Client: The target is an iron transporter from Eggerthellaceae, possibly just one domain of it: MEVTLQGGTGKATVESPAKILADNGAMTAVIVWSSPNYDKMVVGGVEYLPVPRAGNSTFEIPVSALDVDIPIQAETTAMSEPHMIDYTLHFDSSTLK

The starting binder is a nanobody: QVQLQESGGGLVQAGDSLRLSCTTSGSSFRLTYFGWFRQAPGEEREFGASIDVFGDTSYADSVKGRFTISRDNAKNTVYLQMNSLKAEDTAVYYCAAYRRRFGGLRGSEEYWGQGTQVTVSS

A model of the two together, with the target as the first chain:
Amino acid sequence: MEVTLQGGTGKATVESPAKILADNGAMTAVIVWSSPNYDKMVVGGVEYLPVPRAGNSTFEIPVSALDVDIPIQAETTAMSEPHMIDYTLHFDSSTLK
Amino acid sequence: QVQLQESGGGLVQAGDSLRLSCTTSGSSFRLTYFGWFRQAPGEEREFGASIDVFGDTSYADSVKGRFTISRDNAKNTVYLQMNSLKAEDTAVYYCAAYRRRFGGLRGSEEYWGQGTQVTVSS
């Protein structure tokens, strides 16, 4: 499913298309950031930790809505201190397989 | 909820191969992301390899080309095939499992096995 990230300085991206896992009527997206420095995501007030992978930070998060901007937060450690940044994710329903 | 048990460790010589197994109990093996980590004495635990729910793998540079992670969903087992072993591969090897948690303020769960010792002599 095609996914778009907005927010921060505009330099961060996520891989698109995102892999989608369907389970118990819920969709989970695999979000792969453009950098290895993200150590936490917050989606709908719920905290998610990265899954282990070499290279870029990877998370399994819910797909709560399609074709709207979903507010999220993510913490980057690329700076001198961990820094929580506001982003939005957008999942394009026209690419749902 | 998820229990992990490693096996297959032991003492081998440099250049040998060894296969580690991680057997899981509990539900949702097919929905679980797995990793192998290792910890040498006096060192921090380090990432070795991972395999996602789709079967896609990732490796640390130090083991790439020598180690292969795989999963057998029918046997609820994750494997680490270690070839061309070196003395620096000596460590306790841990299996780890990661999956989504529903409900609560944390959406991720992490589980660890007890570890299995691998010793590579020259």
């Amino acid at each position: 499913m095609e996914v778009t990230l907005q927010g921060g300085t505009g330099k961060a991206t996520v891989e698109s298309p995102a892999k989608i896992l369907a389970d118990n009527g819920a969709m989970t997206a695999v979000i792969v950031w453009s950098s290895p420095n993200y150590d936490k995501m917050v989606v709908g007030g719920v905290e998610y930790l990265p899954v282990p992978r070499a290279g870029n930070s990877t998370f399994e998060i819910p797909v709560s809505a399609l074709d709207v901007d979903i507010p999220i937060q993510a913490e980057t450690t690329a700076m001198s201190e961990p820094h929580m940044i506001d982003y939005t994710l957008h999942f394009d329903s026209s690419t749902l397989k | 909820q998820v229990q992990l048990q490693e096996s297959g460790g032991g003492l081998v010589q440099a250049g040998d191969s060894l296969r580690l197994s991680c057997t899981t109990s509990g539900s949702s093996f097919r929905l679980t992301y797995f990793g192998w980590f290792r910890q040498a004495p006096g060192e921090e635990r380090e990432f070795g390899a991972s395999i996602d729910v789709f079967g896609d793998t990732s490796y640390a540079d130090s083991v790439k080309g020598r180690f292969t992670i795989s999963r057998d969903n029918a046997k609820n087992t994750v494997y680490l095939q270690m070839n061309s072993l070196k003395a620096e591969d000596t460590a306790v090897y841990y299996c780890a499992a990661y999956r989504r948690r529903f409900g609560g303020l944390r959406g991720s769960e992490e589980y660890w096995g007890q570890g299995t010792q691998v010793t590579v002599s020259s």

Where does it sit?

Consultant: Mainly along target residues E47 to A54, a strand running into a loop, with further contacts around target L21 and E60. The binder uses all three CDRs plus framework F37 and F47. Numbering is sequential along each chain, not an antibody scheme. All structures and binding effects here are model predictions, and experiments might show otherwise.

Client: What does Y33A+S50N+V53I do to the binder?

Consultant: Predicted binding is about unchanged, so the start remains the current lead. In CDR1, alanine gives up Y33's packing against target V51 and P52 and its hydrogen bond to the P52 backbone. In CDR2, N50 keeps serine's bond to that backbone, and I53 still meets target L21. New packing elsewhere may offset the lost ring.

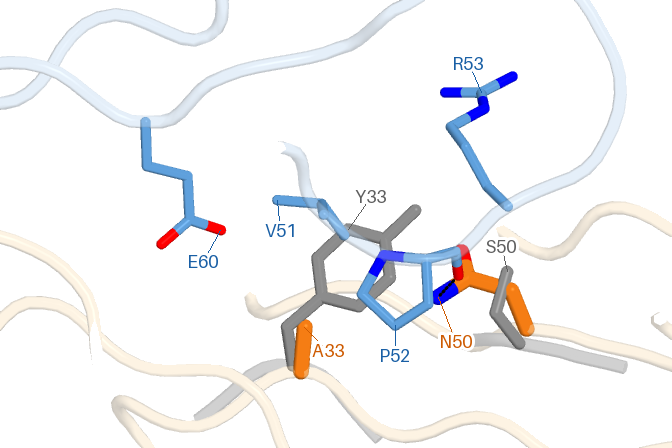
Y33A+S50N near target V51, P52, R53 and E60, with old side chains gray, new ones orange and target residues blue. Here and below, any dashes link polar atoms that lie close in one sampled model; the text counts only contacts that most of the models share.

Client: And L31I+V53R?

Consultant: Predicted affinity is higher, and this mutant becomes the current lead. Both positions largely withdraw from target L21, and binder D52 loses its salt bridge to target K19. Meanwhile Y98 in CDR3 gains packing against target L49, P50 and V51. Closer seating on that loop may outweigh the losses, though neither mutation can be credited alone.

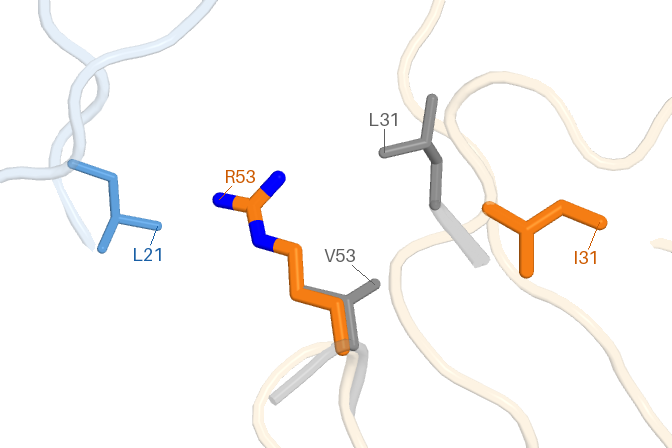
L31I+V53R near target L21, with the old binder superimposed on the new pose.

Client: What about G104R+S108Y in CDR3?

Consultant: Predicted binding is much weaker. G104 only grazes target V46, while S108 hydrogen-bonds to the target L49 backbone. The mutant cannot be placed reliably, so crowding by the larger side chains is only a guess.

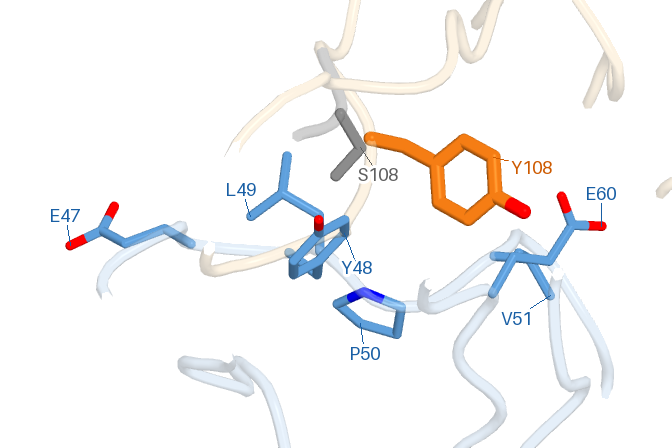
S108Y, overlaid on the earlier pose, near target E47 to V51 and E60.

Client: How does Y33F+S50G+S58H fare?

Consultant: It is strongly disfavored by the calculation. F33 preserves the ring packing, but G50 loses serine's bond to the target P52 backbone. H58, in CDR2, trades a bond to the target A54 backbone for one to target R53. Losing these backbone anchors may be the cost.

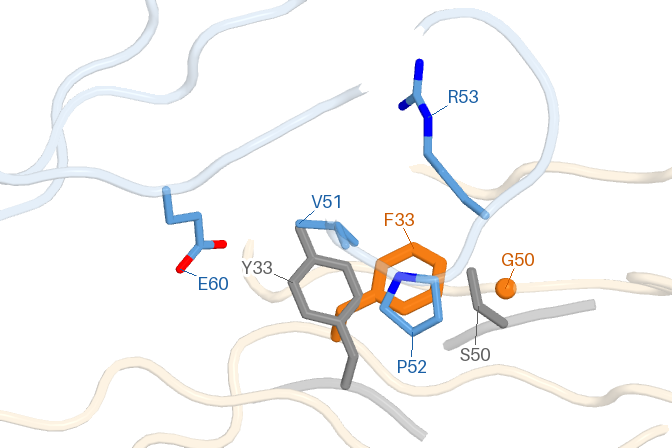
Y33F+S50G beside target V51, P52, R53 and E60.

Client: And Y33H+R53Y?

Consultant: Predicted affinity is far lower. Histidine puts a smaller, more polar ring where Y33 lies against target V51 and P52, and tyrosine removes a positive charge near target L21. With no dependable pose, the cause stays open.

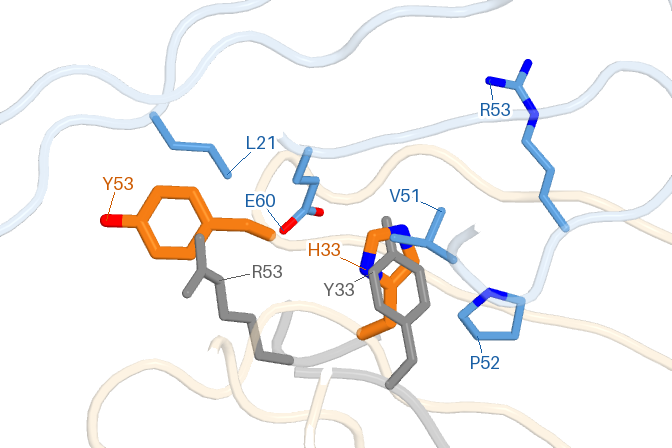
Y33H+R53Y with target L21, V51, P52, R53 and E60.

Client: What happens with S50E+L105K+S108L?

Consultant: Predicted binding weakens sharply. The original residues bond to the target backbone at P52, E47 and L49, respectively. The mutant's placement is uncertain, but glutamate and leucine both lack serine's hydrogen-bond-donating hydroxyl, which may matter here.

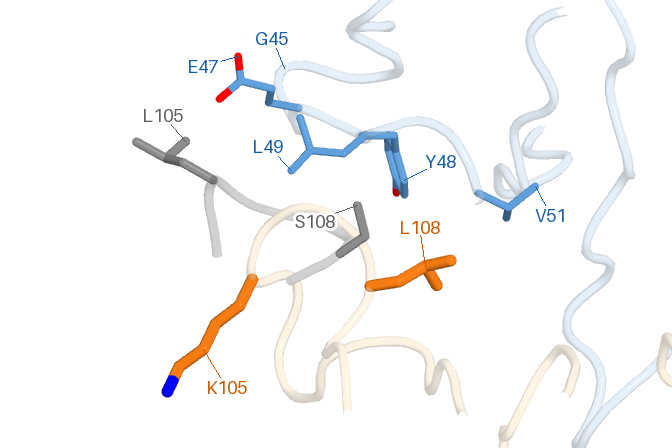
L105K+S108L near target G45, E47, Y48, L49 and V51.

Client: How about Y59H+G107L?

Consultant: Predicted affinity is lower. Binder position 59 just brushes target A54 either way. L107 lies against target L49 but loses glycine's backbone bond to target E47. The pose shifts, and binder Y98 loses its packing against target L49 to V51. A side chain at 107 seems to disturb how CDR3 meets the strand.

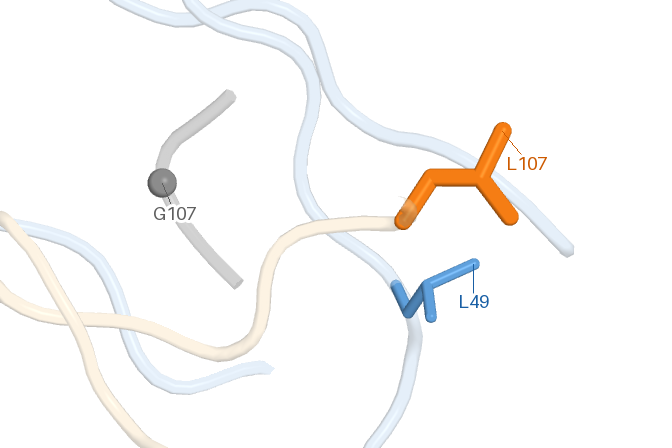
G107L near target L49, with the old binder superimposed on the new pose.

Client: And F102Y+L105G+S108Y?

Consultant: The calculation heavily disfavors it. F102, in CDR3, only skims target D23 and N24, whereas L105 and S108 hold the target backbone. No reliable pose emerges. Glycine could loosen the loop, and tyrosine may not fit at 108.

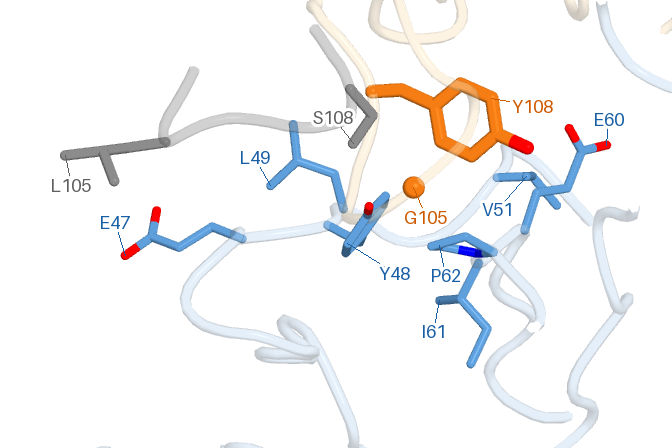
L105G+S108Y, overlaid on the earlier pose, near target E47 to L49, V51 and E60 to P62.

Client: What does S58F+E109L do?

Consultant: Predicted binding is far weaker. S58 rests against target R53 and bonds to the target A54 backbone, while E109 in CDR3 hardly reaches target L49. The new arrangement is unresolved, but phenylalanine's side chain cannot supply a hydrogen bond like serine's.

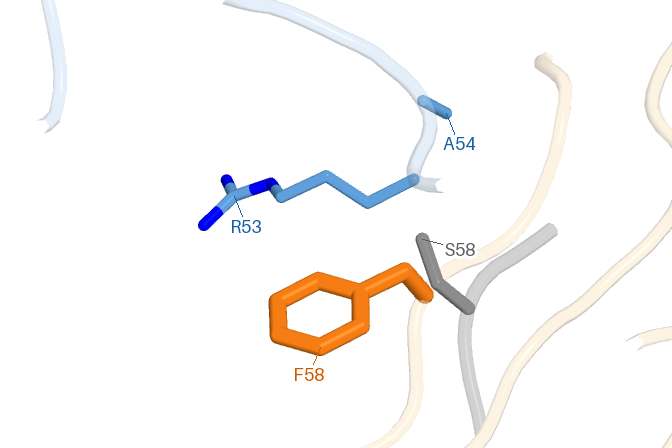
S58F beside target R53 and A54.

Client: And T32Y+S58Q+S108I?

Consultant: Predicted affinity falls steeply. T32 in CDR1 makes only glancing contact with target E60, but both serines bond to the target backbone. Replacing them with larger residues is a plausible cause, with no trustworthy pose to confirm it.

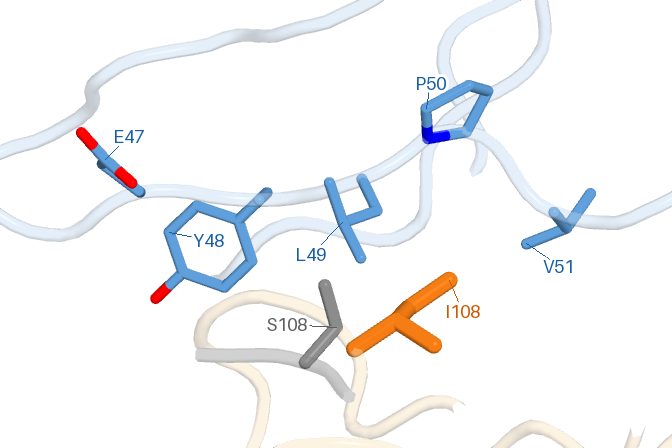
S108I, overlaid on the earlier pose, near target E47 to V51.

Client: What about F102P+S108Y+E110D?

Consultant: This mutant is strongly disfavored by the calculation. Proline restricts the CDR3 backbone, aspartate shortens a side chain that leans on target L49, and tyrosine again replaces S108. The pose is uncertain, though the recurring change at 108 is suspect.

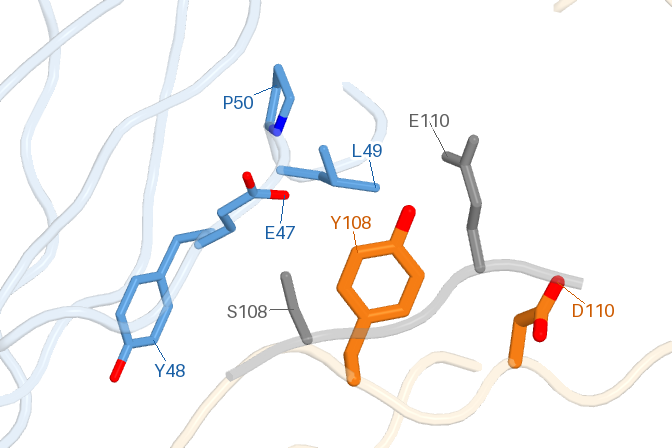
S108Y+E110D near target E47, Y48, L49 and P50.

Client: And S58Q+F102R+L105Q?

Consultant: Predicted binding is much weaker, and the mutant has no convincing placement. Glutamine can hydrogen-bond, but may be too long for serine's spot by target A54. The polar replacements in CDR3, near target D23 and E47, could also contribute.

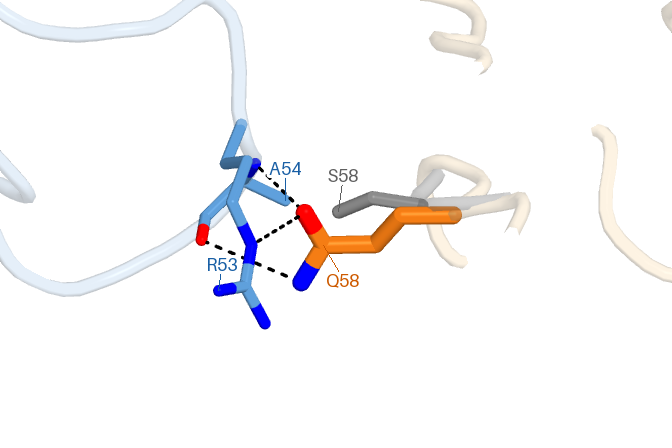
S58Q next to target R53 and A54.

Client: How does S58N+G104R come out?

Consultant: Predicted affinity is much lower. Yet N58 keeps serine's contacts with target R53 and A54, and R104 grazes target V46 just as glycine does. The contacts do not explain this result.

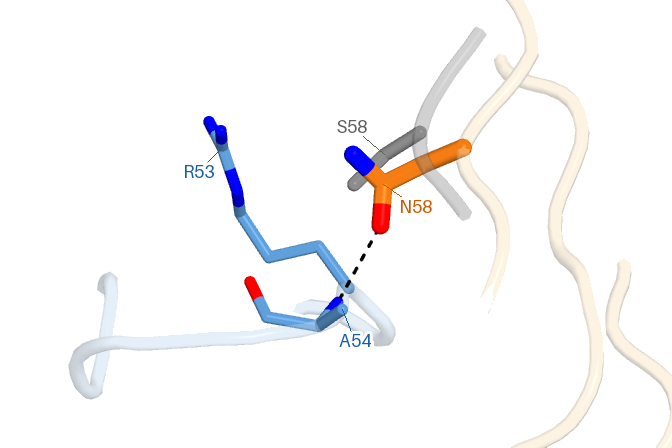
S58N alongside target R53 and A54.

Client: What about F34Y+L105P+E110Y?

Consultant: Predicted binding is stronger, making this the current lead. Where E110 meets only target L49, Y110 lies against L49 and P52 and hydrogen-bonds to the P50 backbone, although binder Y98 loses its packing with P50. A ring with a hydroxyl plausibly suits these nonpolar side chains and their exposed backbone. P105 retains the backbone bond to target E47 and may stiffen CDR3, while position 34 in CDR1 stays off the target. The three effects cannot be separated.

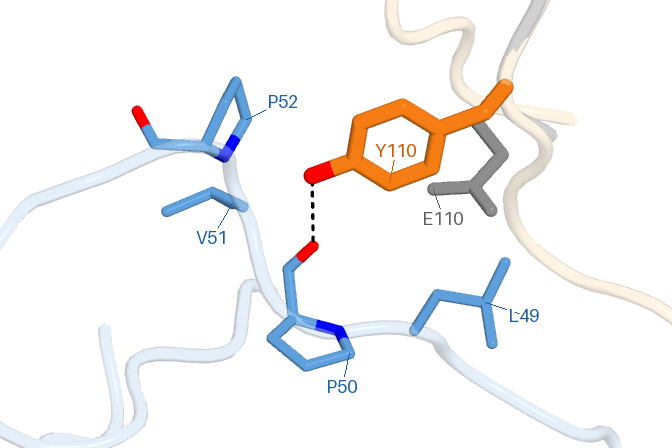
E110Y beside target L49, P50, V51 and P52.

Client: And R30G+R101L+F102S?

Consultant: It is favored by the calculation and takes over as the current lead. R30 in CDR1 and F102 only brush target N24 and D23, respectively, and R101 makes no lasting contact. None of the replacements holds the target either, but binder R53 gains a salt bridge to target D23. The benefit may be indirect, perhaps from clearing room for that charge pair.

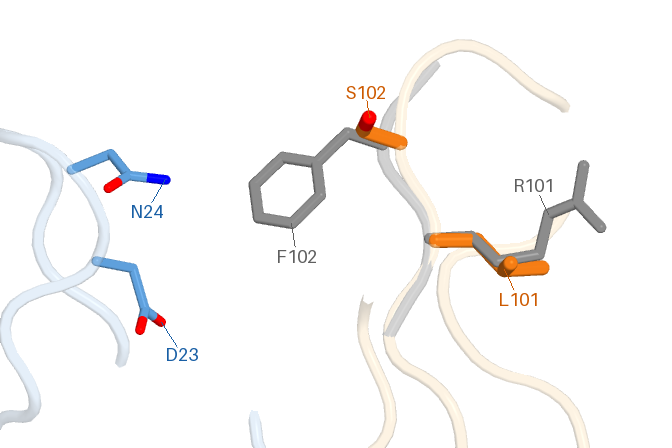
R101L+F102S near target D23 and N24.

Client: What does S58E+G107V do?

Consultant: Predicted affinity drops a long way. V107 keeps the backbone bond to target E47 and adds packing against V46 and Y48. E58 still touches target R53 but loses the bond to A54. That loss may count, or valine may strain a backbone shape suited to glycine.

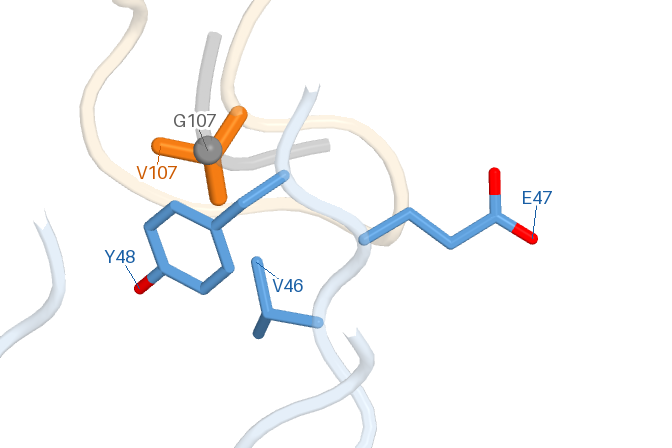
G107V beside target V46, E47 and Y48.

Client: And S58G+P105F+G107R?

Consultant: Predicted binding is far weaker. G58 and F105 make no steady contact, and R107 rests against target E47 without glycine's backbone bond. Binder S108 picks up a backbone bond to E47, but that apparently cannot make up for the lost anchors.

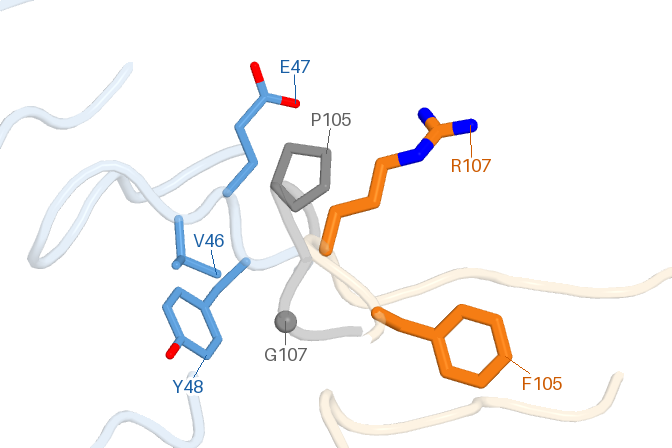
P105F+G107R near target V46, E47 and Y48.

Client: How about R53V+P105L+Y110E?

Consultant: The calculation strongly disfavors these reversions. V53 loses the salt bridge to target D23. E110 keeps contact with target L49 but gives up P52 and the bond to P50. L105 still bonds to target E47, so the contacts point toward binder positions 53 and 110, without isolating either.

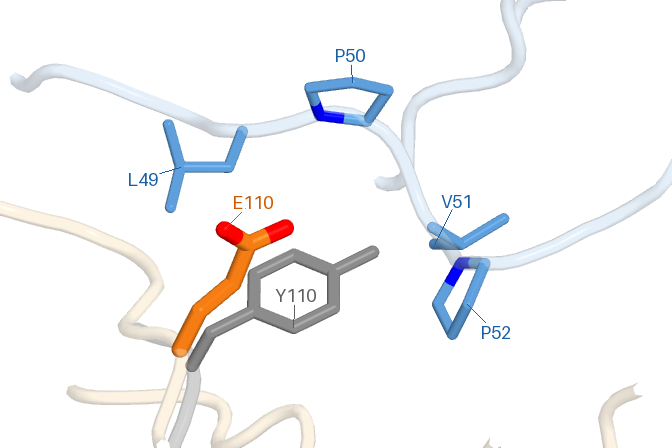
Y110E near target L49, P50, V51 and P52.

Client: And Y33E+S58R+Y98W?

Consultant: Predicted affinity is far lower. In the current lead, Y33 hydrogen-bonds to target E60, and Y98 bonds to the target L49 backbone while covering L49, V51 and P52. No reliable pose is found, but E33 might repel target E60, R58 might repel target R53, and tryptophan is bulkier and lacks Y98's hydroxyl.

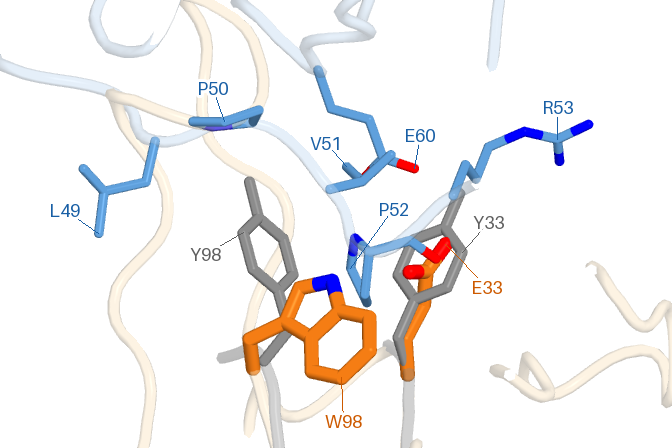
Y33E+Y98W, overlaid on the earlier pose, near target L49 to R53 and E60.

Client: Which design comes out best overall?

Consultant: The one carrying R30G+L31I+F34Y+V53R+R101L+F102S+L105P+E110Y. Its predicted binding is far stronger than the start's, and its interface is confidently modelled. The sequence is: QVQLQESGGGLVQAGDSLRLSCTTSGSSFGITYYGWFRQAPGEEREFGASIDRFGDTSYADSVKGRFTISRDNAKNTVYLQMNSLKAEDTAVYYCAAYRRLSGGPRGSEYYWGQGTQVTVSS

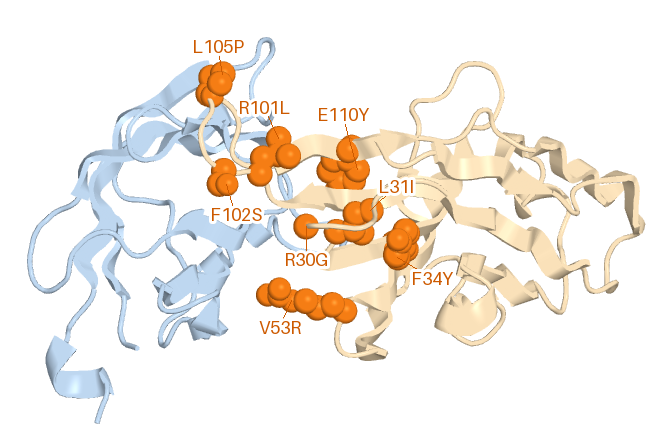
The whole final complex, with the target pale blue, the binder pale orange and side chains that differ from the start as orange spheres.

Client: So what does this target want from a binder?

Consultant: The predictions favor aromatic cover over target L49 to P52, supplied by binder Y33, F37, F47, Y98 and Y110, with the tyrosines adding hydrogen bonds. They also favor bonding to the target backbone: binder P105 and G107 to E47, S108 to L49, S50 to P52 and S58 to A54. Positive charge suits the acidic residues nearby, with binder R53 pairing with target D23, and R100 with both D23 and E60.

On the same predictions, avoid replacing binder S58, G104 or G107, or putting bulk at 108, since every such mutant is disfavored. Binder position 50 appears to need a small hydrogen-bond donor, serine or asparagine, and glutamate looks unpromising there and at 33. Every mutant combines mutations, so these preferences for individual positions remain inferences.